One phenylalanine stands out among the leucines and charged side chains of our binding site, the only aromatic ring on a mostly helical surface. It belongs to an Arc-like DNA binding domain-containing protein from Pseudomonadota, and we approach it with a 94-residue minibinder.

Here is the target: MNPIKRRKPEEERREPFKIRLPKRLCEEIRKKAQAANNMKQSHYVEYVLTNAAHPDPSRMLAIDALKKINHDQARLGNLLNSAMTDPDIKSRLNDLEQLFGEIRDTQQTLKAKVLAL

And here is the starting binder: GRRRRRDDDDDDAILFAPPSEARRWLLRQIQRQLQQWWKVVGKFLKKIIKELEKLIKRADDETKRQLRRLIRQMRELEYDGDELTDEIRRLLLA

Folding the sequences together gives this model.
């Protein structure tokens, strides 16, 4: 006497949007809905899902490229300052070549991401 | 105590903004970074190129080749930056 009803499709699900979340996520939704002008939690979740609030991968890659350029700008500034105060600039030539190469590679990556926007 | 709302809010805003607004914001941030980059670095590049050209006069052949390669890289970087700035301007006007 084995149950046969398990093989039927789940077409009979009547309660859409009935979900269970970890307690931590429920608390986070409550806080963010409250910060969003006391929005109801169900409306906050609907808004997030409806607007596809997930990060666009190309946006994240562009942000990462911006962080790399900003970091390399600081490295280049330090290296240039050191070269301007060091009377033996010849000992710095390999470091400068490597740094400019890295910055050019990062710029070309950023250009590709800009064109993909 | 200090607050970190501005930095966190700006990052969150870009992730949740409509696609056209997020694209415009990203392009403006990239434009700002490039402008700040060339405001600071352009002065040093000119000074360093002048010093490297002085060194070429006294350098051996291997060092001359390295110095010329470095100067070419620095000029190519400026040209590529100008080209990217022009592309960003076109995208912001569209």
């Amino acid at each position: 006497m084995n149950p046969i009803k398990r093989r039927k499709p789940e077409e009979e699900r009547r309660e859409p949007f009935k979900i269970r979340l970890p307690k931590r996520l429920c608390e986070e939704i409550r806080k963010k809905a409250q910060a969003a002008n006391n929005m109801k939690q169900s409306h906050y979740v609907e808004y997030v899902l409806t607007n596809a609030a997930h990060p666009d991968p190309s946006r994240m890659l562009a942000i990462d490229a911006l962080k790399k350029i900003n970091h390399d700008q600081a490295r280049l500034g330090n290296l240039l300052n050191s070269a301007m105060t060091d009377p033996d600039i010849k000992s710095r030539l390999n470091d400068l070549e490597q740094l400019f190469g890295e910055i050019r590679d990062t710029q070309q990556t950023l250009k590709a991401k800009v064109l993909a926007l | 105590g200090r607050r970190r709302r501005r930095d966190d809010d700006d990052d969150d805003a870009i992730l949740f903004a409509p696609p056209s607004e997020a694209r415009r914001w990203l392009l403006r941030q990239i434009q700002r970074q490039l402008q700040q980059w060339w405001k600071v670095v352009g002065k040093f590049l000119k000074k360093i190129i002048k010093e490297l050209e002085k060194l070429i006069k006294r350098a051996d052949d291997e060092t001359k080749r390295q110095l010329r390669r470095l100067i070419r890289q620095m000029r190519e970087l400026e040209y590529d930056g100008d080209e990217l700035t022009d592309e960003i301007r076109r995208l912001l006007l569209a």

Every structure and every change in binding you will see is a computational prediction, with no observation behind it. The binder's first helix lies near Arg59 of the target, while its second and third run along the site, on either side of that ring, Phe100. Each trial mutates the best binder so far, which we call the parent sequence.

## Trial 1: Gln33Asn

We begin in the binder's second helix, where Gln33 rests against target Leu66. Computed for Gln33Asn: essentially unaltered binding. The shorter amide still reaches Leu66 and adds a hydrogen bond to target Asn70. That bond may simply replace bonds to water, and we keep glutamine.

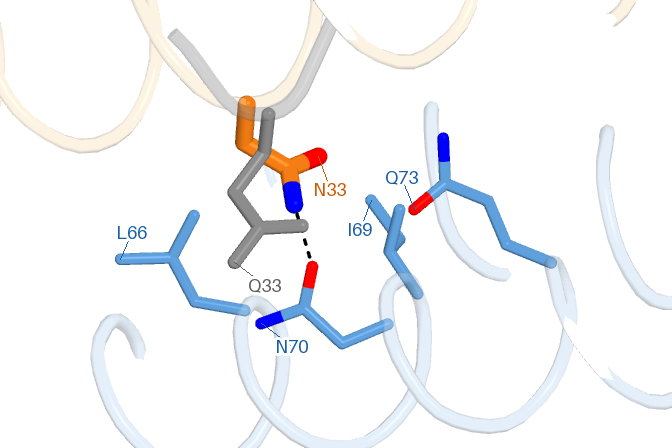
Gln33Asn near target Leu66, Ile69, Asn70 and Gln73, with the old side chain gray, the new one orange and target residues blue. Here and below, any dashes link polar atoms that lie close in one sampled model; the text goes by what most predictions agree on, which may be fewer bonds.

## Trial 2: Asp80Ser

Asp80, in the binder's third helix, only grazes target Arg104, Gln107 and Gln108. If Asp80Ser is introduced, the predicted verdict is impairment. The variant has no reliable pose to inspect, but a negative charge near Arg104 plausibly helps even without close contact. Aspartate stays.

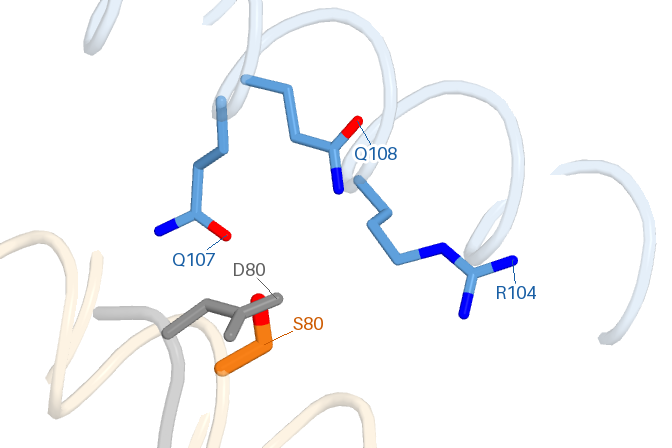
Asp80Ser laid onto the parent's pose, beside target Arg104, Gln107 and Gln108.

## Trial 3: Leu77Val

One turn earlier, binder Leu77 sits against target Phe100, Ile103 and Arg104. The model's output for Leu77Val is improved binding. Valine keeps those neighbours, and its backbone hydrogen-bonds to target Gln107. Elsewhere, binder Leu15 gains a backbone hydrogen bond to target Arg59, while binder Leu70 leaves Phe100. A smaller hydrophobic group may let the helix settle more comfortably. Val77 enters the parent sequence.

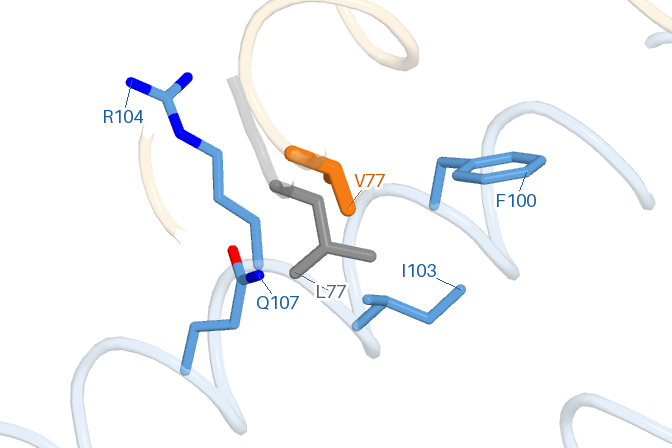
Leu77Val among target Phe100, Ile103, Arg104 and Gln107.

## Trial 4: Leu84Val

Further along that helix, binder Leu84 lies against target Leu110 and Lys111. For Leu84Val, we compute weaker binding. The model cannot place this variant with confidence. Valine is probably too short to cover Leu110 and the hydrocarbon stem of Lys111, so we retain leucine.

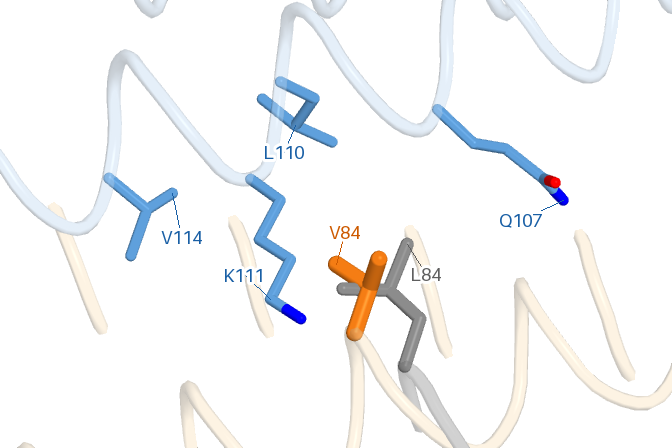
Leu84Val with target Gln107, Leu110, Lys111 and Val114.

## Trial 5: Arg69Lys

Arg69, also in the binder's third helix, forms a salt bridge with target Glu97. With Arg69Lys, the predicted verdict is impaired binding, and the pose is uncertain. Lysine preserves the charge, so the difference may lie in arginine's longer reach and its flat guanidinium group, which pairs well with a carboxylate. Arginine remains.

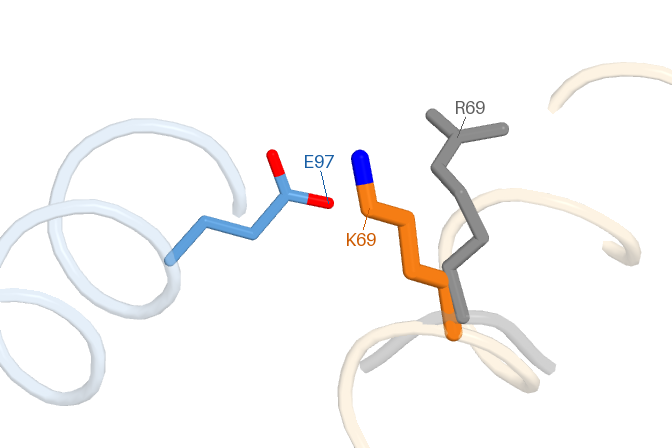
Arg69Lys opposite target Glu97.

## Trial 6: Met74Val/Gly81Val

Here two mutations arrive together in the third helix. Binder Met74 contacts target Phe100, and binder Gly81 just brushes target Gln107. Model output for Met74Val/Gly81Val: improved binding.

Val74 stays on the ring, and Val81 touches Gln107 only lightly. In the second helix, binder Gln33 meets target Asn70, Trp37 hydrogen-bonds to the backbone of target Gln73, and Phe44 meets target Asn81. Meanwhile binder Val41 leaves target Leu76, and Val77 loses both Phe100 and its bond to Gln107. The helices seem to reseat, though this trial cannot apportion the credit. Both valines go forward.

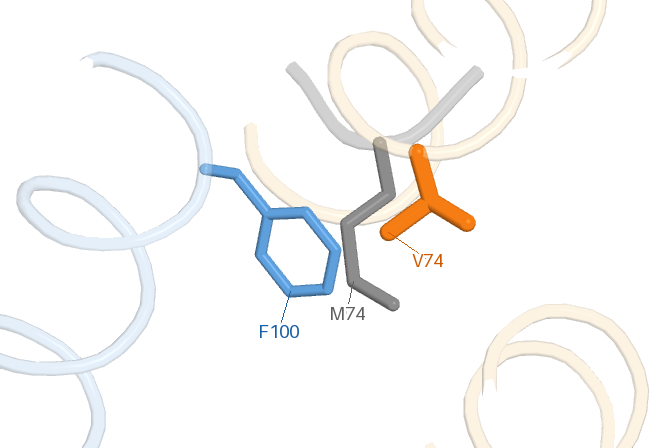
Met74Val against target Phe100.

## Trial 7: Phe44Leu

Back in the second helix, binder Phe44 leans on target Asn81. Computed for Phe44Leu: tighter binding. Leucine holds on to Asn81 and also reaches target Leu80. An aliphatic side chain probably fits this partly hydrophobic patch more easily than a rigid ring does. Leu44 joins the parent sequence.

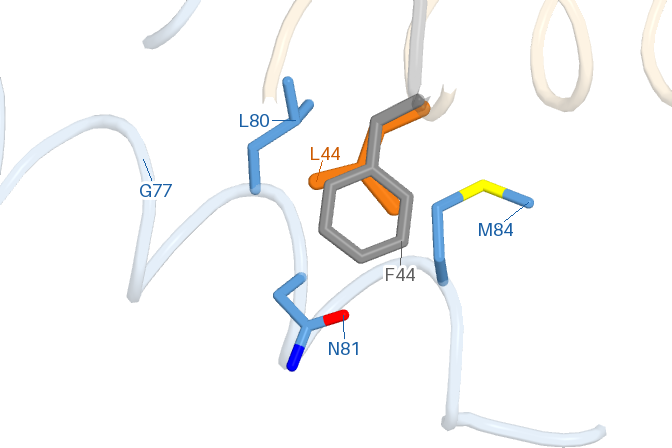
Phe44Leu beside target Gly77, Leu80, Asn81 and Met84.

## Trial 8: Leu34Ala

Leu34, in the same binder helix, makes only glancing contact with target Gln73, Gln107 and Leu110. Introduce Leu34Ala, and the predicted verdict is severe impairment, with no dependable pose. Such light contacts do not explain so large a loss. Leucine may support the binder's own helix packing or fill space beneath the interface, and we keep it.

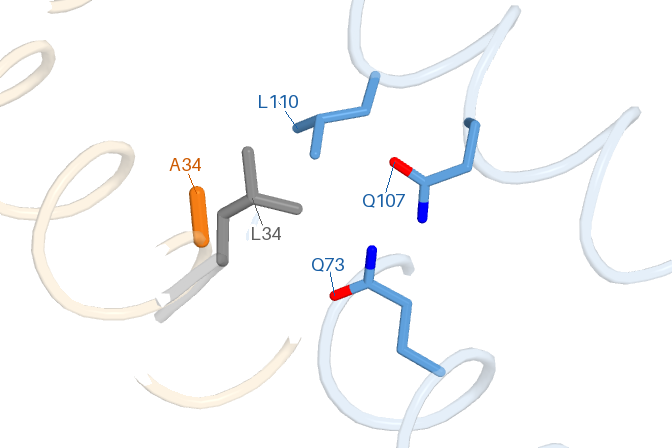
Leu34Ala laid onto the parent's pose, near target Gln73, Gln107 and Leu110.

## Trial 9: Leu84Ala

We return to binder Leu84, which now touches target Val114 as well as Leu110 and Lys111. The model's output for Leu84Ala is greatly impaired binding, and it finds no convincing arrangement. Alanine removes more hydrocarbon than valine did, consistent with a need to fill this hydrophobic patch. Leucine stays.

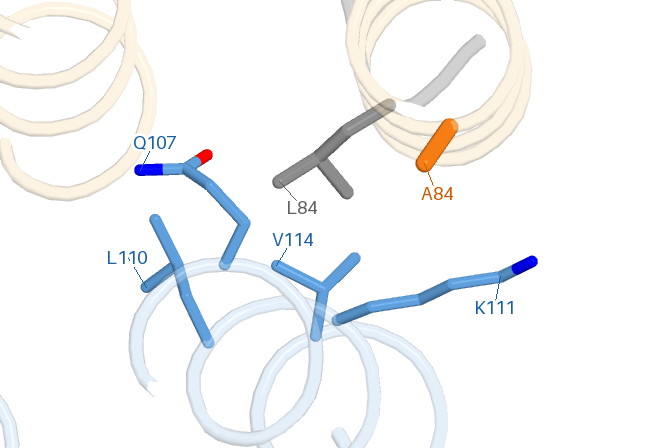
Leu84Ala laid onto the parent's pose, facing target Gln107, Leu110, Lys111 and Val114.

## Trial 10: Leu91Arg

Near the end of the binder's third helix, Leu91 skims target Val114. For Leu91Arg, computed binding is about the same. Arginine lies along target Val114 and Leu115 and hydrogen-bonds to the backbone of Val114. At this edge, the cost of restraining a long, well-hydrated side chain may cancel the gain. The mutation is not adopted.

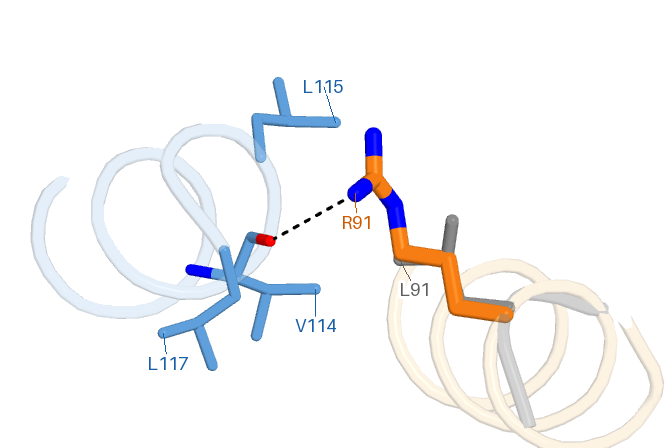
Leu91Arg near target Val114, Leu115 and Leu117.

## Trial 11: Glu51Gln/Leu55Ile

Late in the binder's second helix, Glu51 grazes target Ile89, and Leu55 rests on target Lys90. If Glu51Gln/Leu55Ile is introduced, the predicted verdict is no real change. Gln51 brushes target Met84 and Ile89, while Ile55 contacts both Ile89 and Lys90. Separately, the binder's Gln73 gains a hydrogen bond to the backbone of target Glu97. This rim may be tolerant, or the two effects may cancel. Neither mutation goes forward.

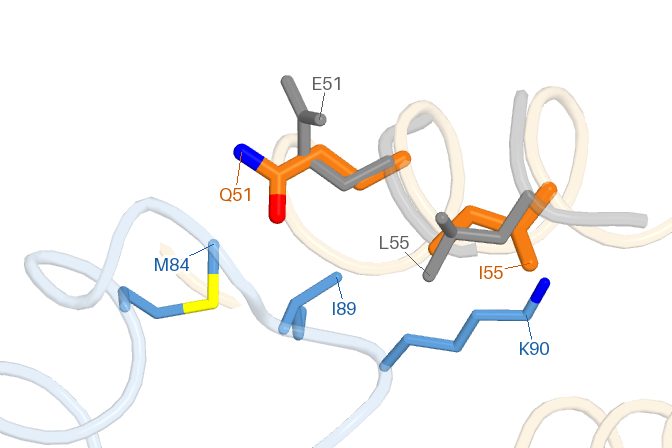
Glu51Gln/Leu55Ile beside target Met84, Ile89 and Lys90.

## Trial 12: Glu51Lys

Now we reverse the charge of binder Glu51, with its faint contact to target Ile89. Model output for Glu51Lys: essentially unaltered binding. Lysine lies against target Met84 and hydrogen-bonds to its backbone, while binder Ile48 trades target Leu80 for Ile89 and Leu96. Charge here appears to matter little, and the parent sequence stands.

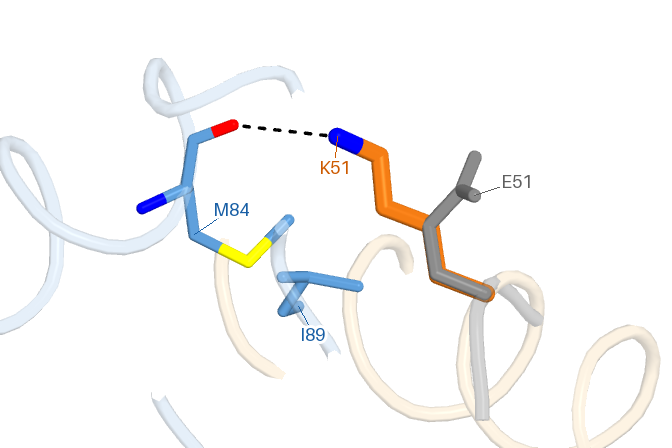
Glu51Lys with target Met84 and Ile89.

## Trial 13: Leu84Pro

Again we take binder Leu84, seated on target Leu110, Lys111 and Val114. Computed for Leu84Pro: much weaker binding, without a trustworthy pose. Proline lacks leucine's reach, as valine and alanine do. It also has no backbone amide hydrogen, so it probably disrupts the helix too. We keep leucine.

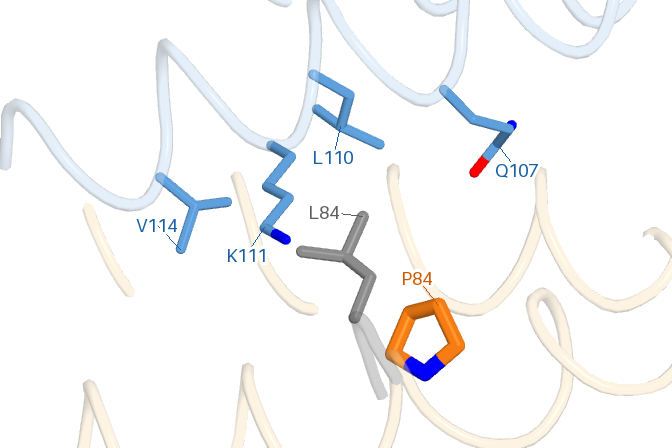
Leu84Pro laid onto the parent's pose, with target Gln107, Leu110, Lys111 and Val114.

## Trial 14: Leu15Ile

In the binder's first helix, Leu15 contacts target Met60, and its backbone hydrogen-bonds to target Arg59. With Leu15Ile, the predicted verdict is little or no change. Both interactions survive, although binder Phe16 slips off target Pro55. A backbone bond depends little on the side chain, and either isomer seems to suit Met60. Leucine remains.

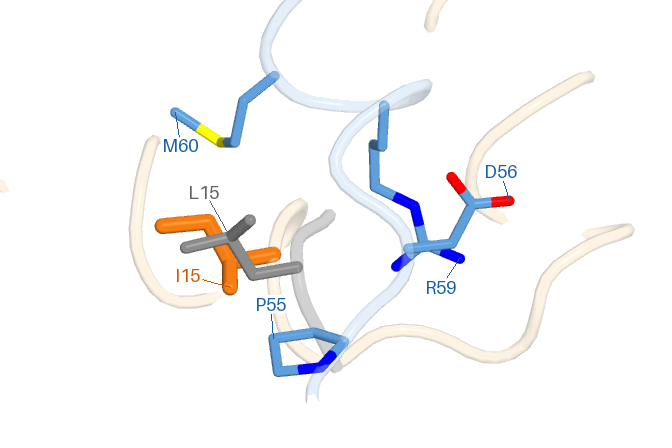
Leu15Ile among target Pro55, Asp56, Arg59 and Met60.

## Trial 15: Leu67Phe

Early in the third helix, binder Leu67 meets target Leu93. The model's output for Leu67Phe is impaired binding. The ring still touches Leu93, but binder Leu55 loses target Lys90. The extra bulk may push the neighbouring helix out of position, so we stay with leucine.

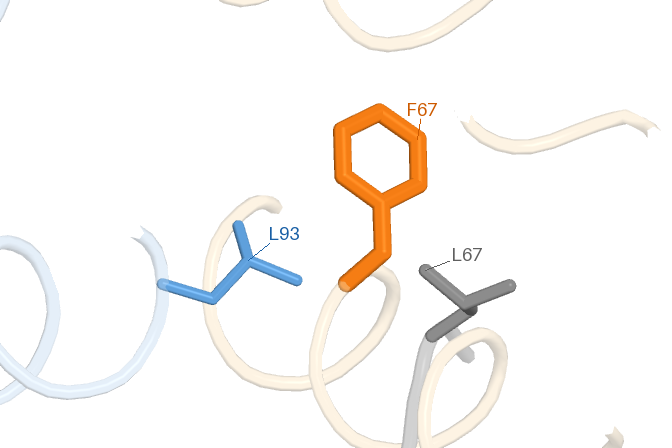
Leu67Phe against target Leu93.

## Trial 16: Val74Met

Binder Val74 sits on target Phe100, and here we restore the original methionine while leaving Val81 in place. For Val74Met, we compute weaker binding. Methionine still contacts the ring, and binder Leu15 gains target Pro55, but Val81 loses target Gln107. This isolates a contribution from Val74, perhaps because a compact, branched side chain seats the helix better than a long, flexible one. Valine stays.

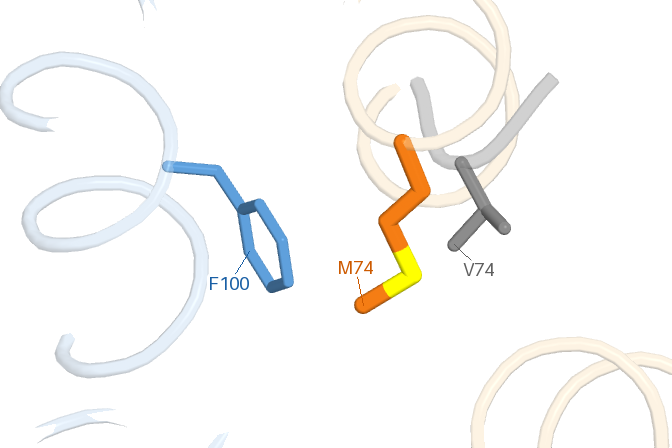
Val74Met facing target Phe100.

## Trial 17: Val74Ile

Next we add one carbon to binder Val74, at that same contact with target Phe100. If Val74Ile is introduced, the predicted verdict is no appreciable change. Isoleucine keeps the contact. Like valine, and unlike methionine, it branches right next to the backbone, which may be the shape this position favors. The parent sequence keeps valine.

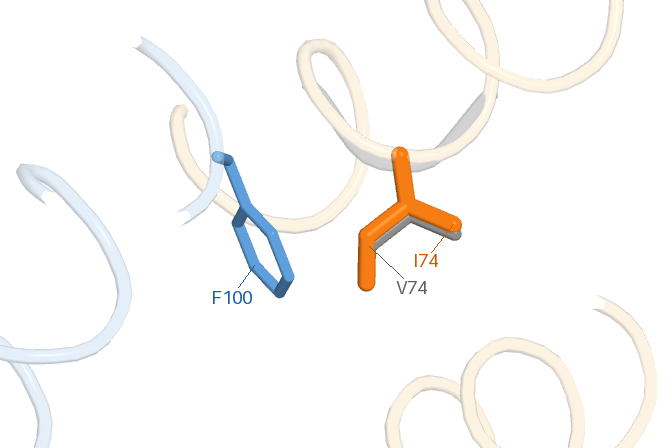
Val74Ile beside target Phe100.

## Trial 18: Ile48Leu

From the second helix, binder Ile48 touches target Leu80, Met84 and Phe100. Model output for Ile48Leu: improved binding. Leucine gives up Leu80 but retains Met84 and Phe100. Binder Val77 returns to Phe100, and the binder's Gln73 hydrogen-bonds to the backbone of target Glu97. Moving the branch outward may ease packing around the ring, and leucine also favors a helix more than isoleucine does. Leu48 is carried forward.

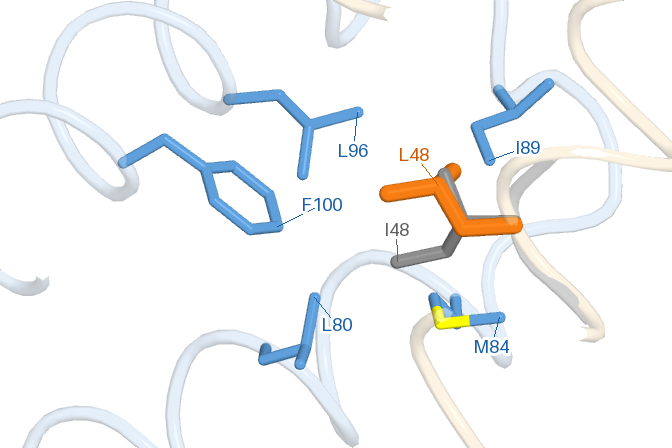
Ile48Leu among target Leu80, Met84, Ile89, Leu96 and Phe100.

## Trial 19: Trp37Phe

Trp37, in the binder's second helix, spans target Gln73, Ile103 and Gln107 and hydrogen-bonds to the backbone of that Gln73. Computed for Trp37Phe: weaker binding. Phenylalanine retains only the packing against target Gln73, and the binder's own Gln73 loses its bond to target Glu97. The smaller ring has neither the indole's breadth nor its hydrogen-bond donor, which likely explains the loss. Tryptophan stays.

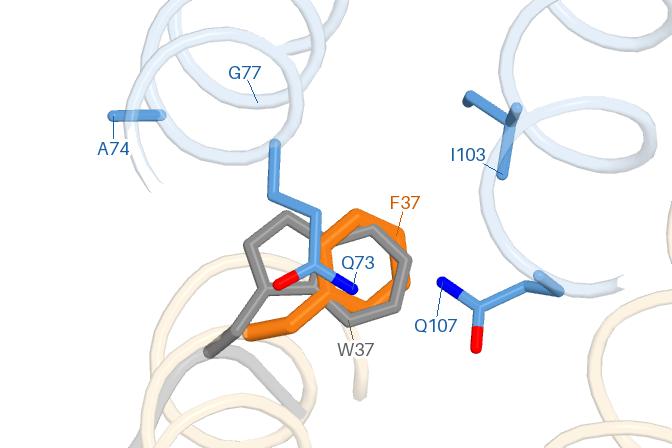
Trp37Phe with target Gln73, Ala74, Gly77, Ile103 and Gln107.

## What this target wants

The best design overall carries Phe44Leu/Ile48Leu/Met74Val/Leu77Val/Gly81Val. It is predicted to bind far better than the starting binder, with a confidently modelled interface.

Here is its sequence: GRRRRRDDDDDDAILFAPPSEARRWLLRQIQRQLQQWWKVVGKLLKKLIKELEKLIKRADDETKRQLRRLIRQVREVEYDVDELTDEIRRLLLA

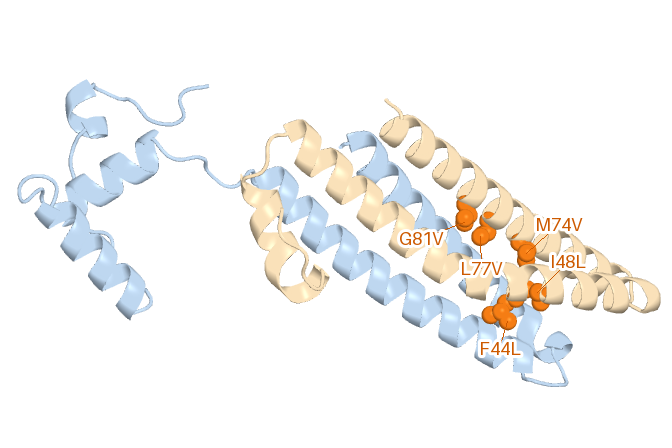
The whole final complex, with the target pale blue, the binder pale orange and the side chains that differ from the start as orange spheres.

The predictions favor well-fitted aliphatic side chains around target Phe100: leucine at binder position 48, valine or isoleucine at 74, and valine at 77. Beside them, they favor leucine at 44, against target Leu80, Asn81 and Met84, and at 67, against target Leu93. Val81 lies on target Gln107, but its benefit is never tested alone.

Other binder positions appear to need their size. Leu84 covers target Leu110, Lys111 and Val114, Trp37 supplies both a broad ring and a hydrogen bond, and Leu34 matters despite its light contact. For charge, the model prefers binder Arg69 opposite target Glu97 and binder Asp80 near target Arg104. The substitutions tried at binder positions 15, 33, 51, 55 and 91 make little predicted difference, even when they add a hydrogen bond.

The predictions argue against shrinking binder residues 34, 37 or 84, placing proline at 84, using phenylalanine at 44 or 67 or methionine at 74, and replacing Arg69 with lysine or Asp80 with serine. What they favor is a hydrophobic face matched in shape to the target's helices, with complementary charges along its edge.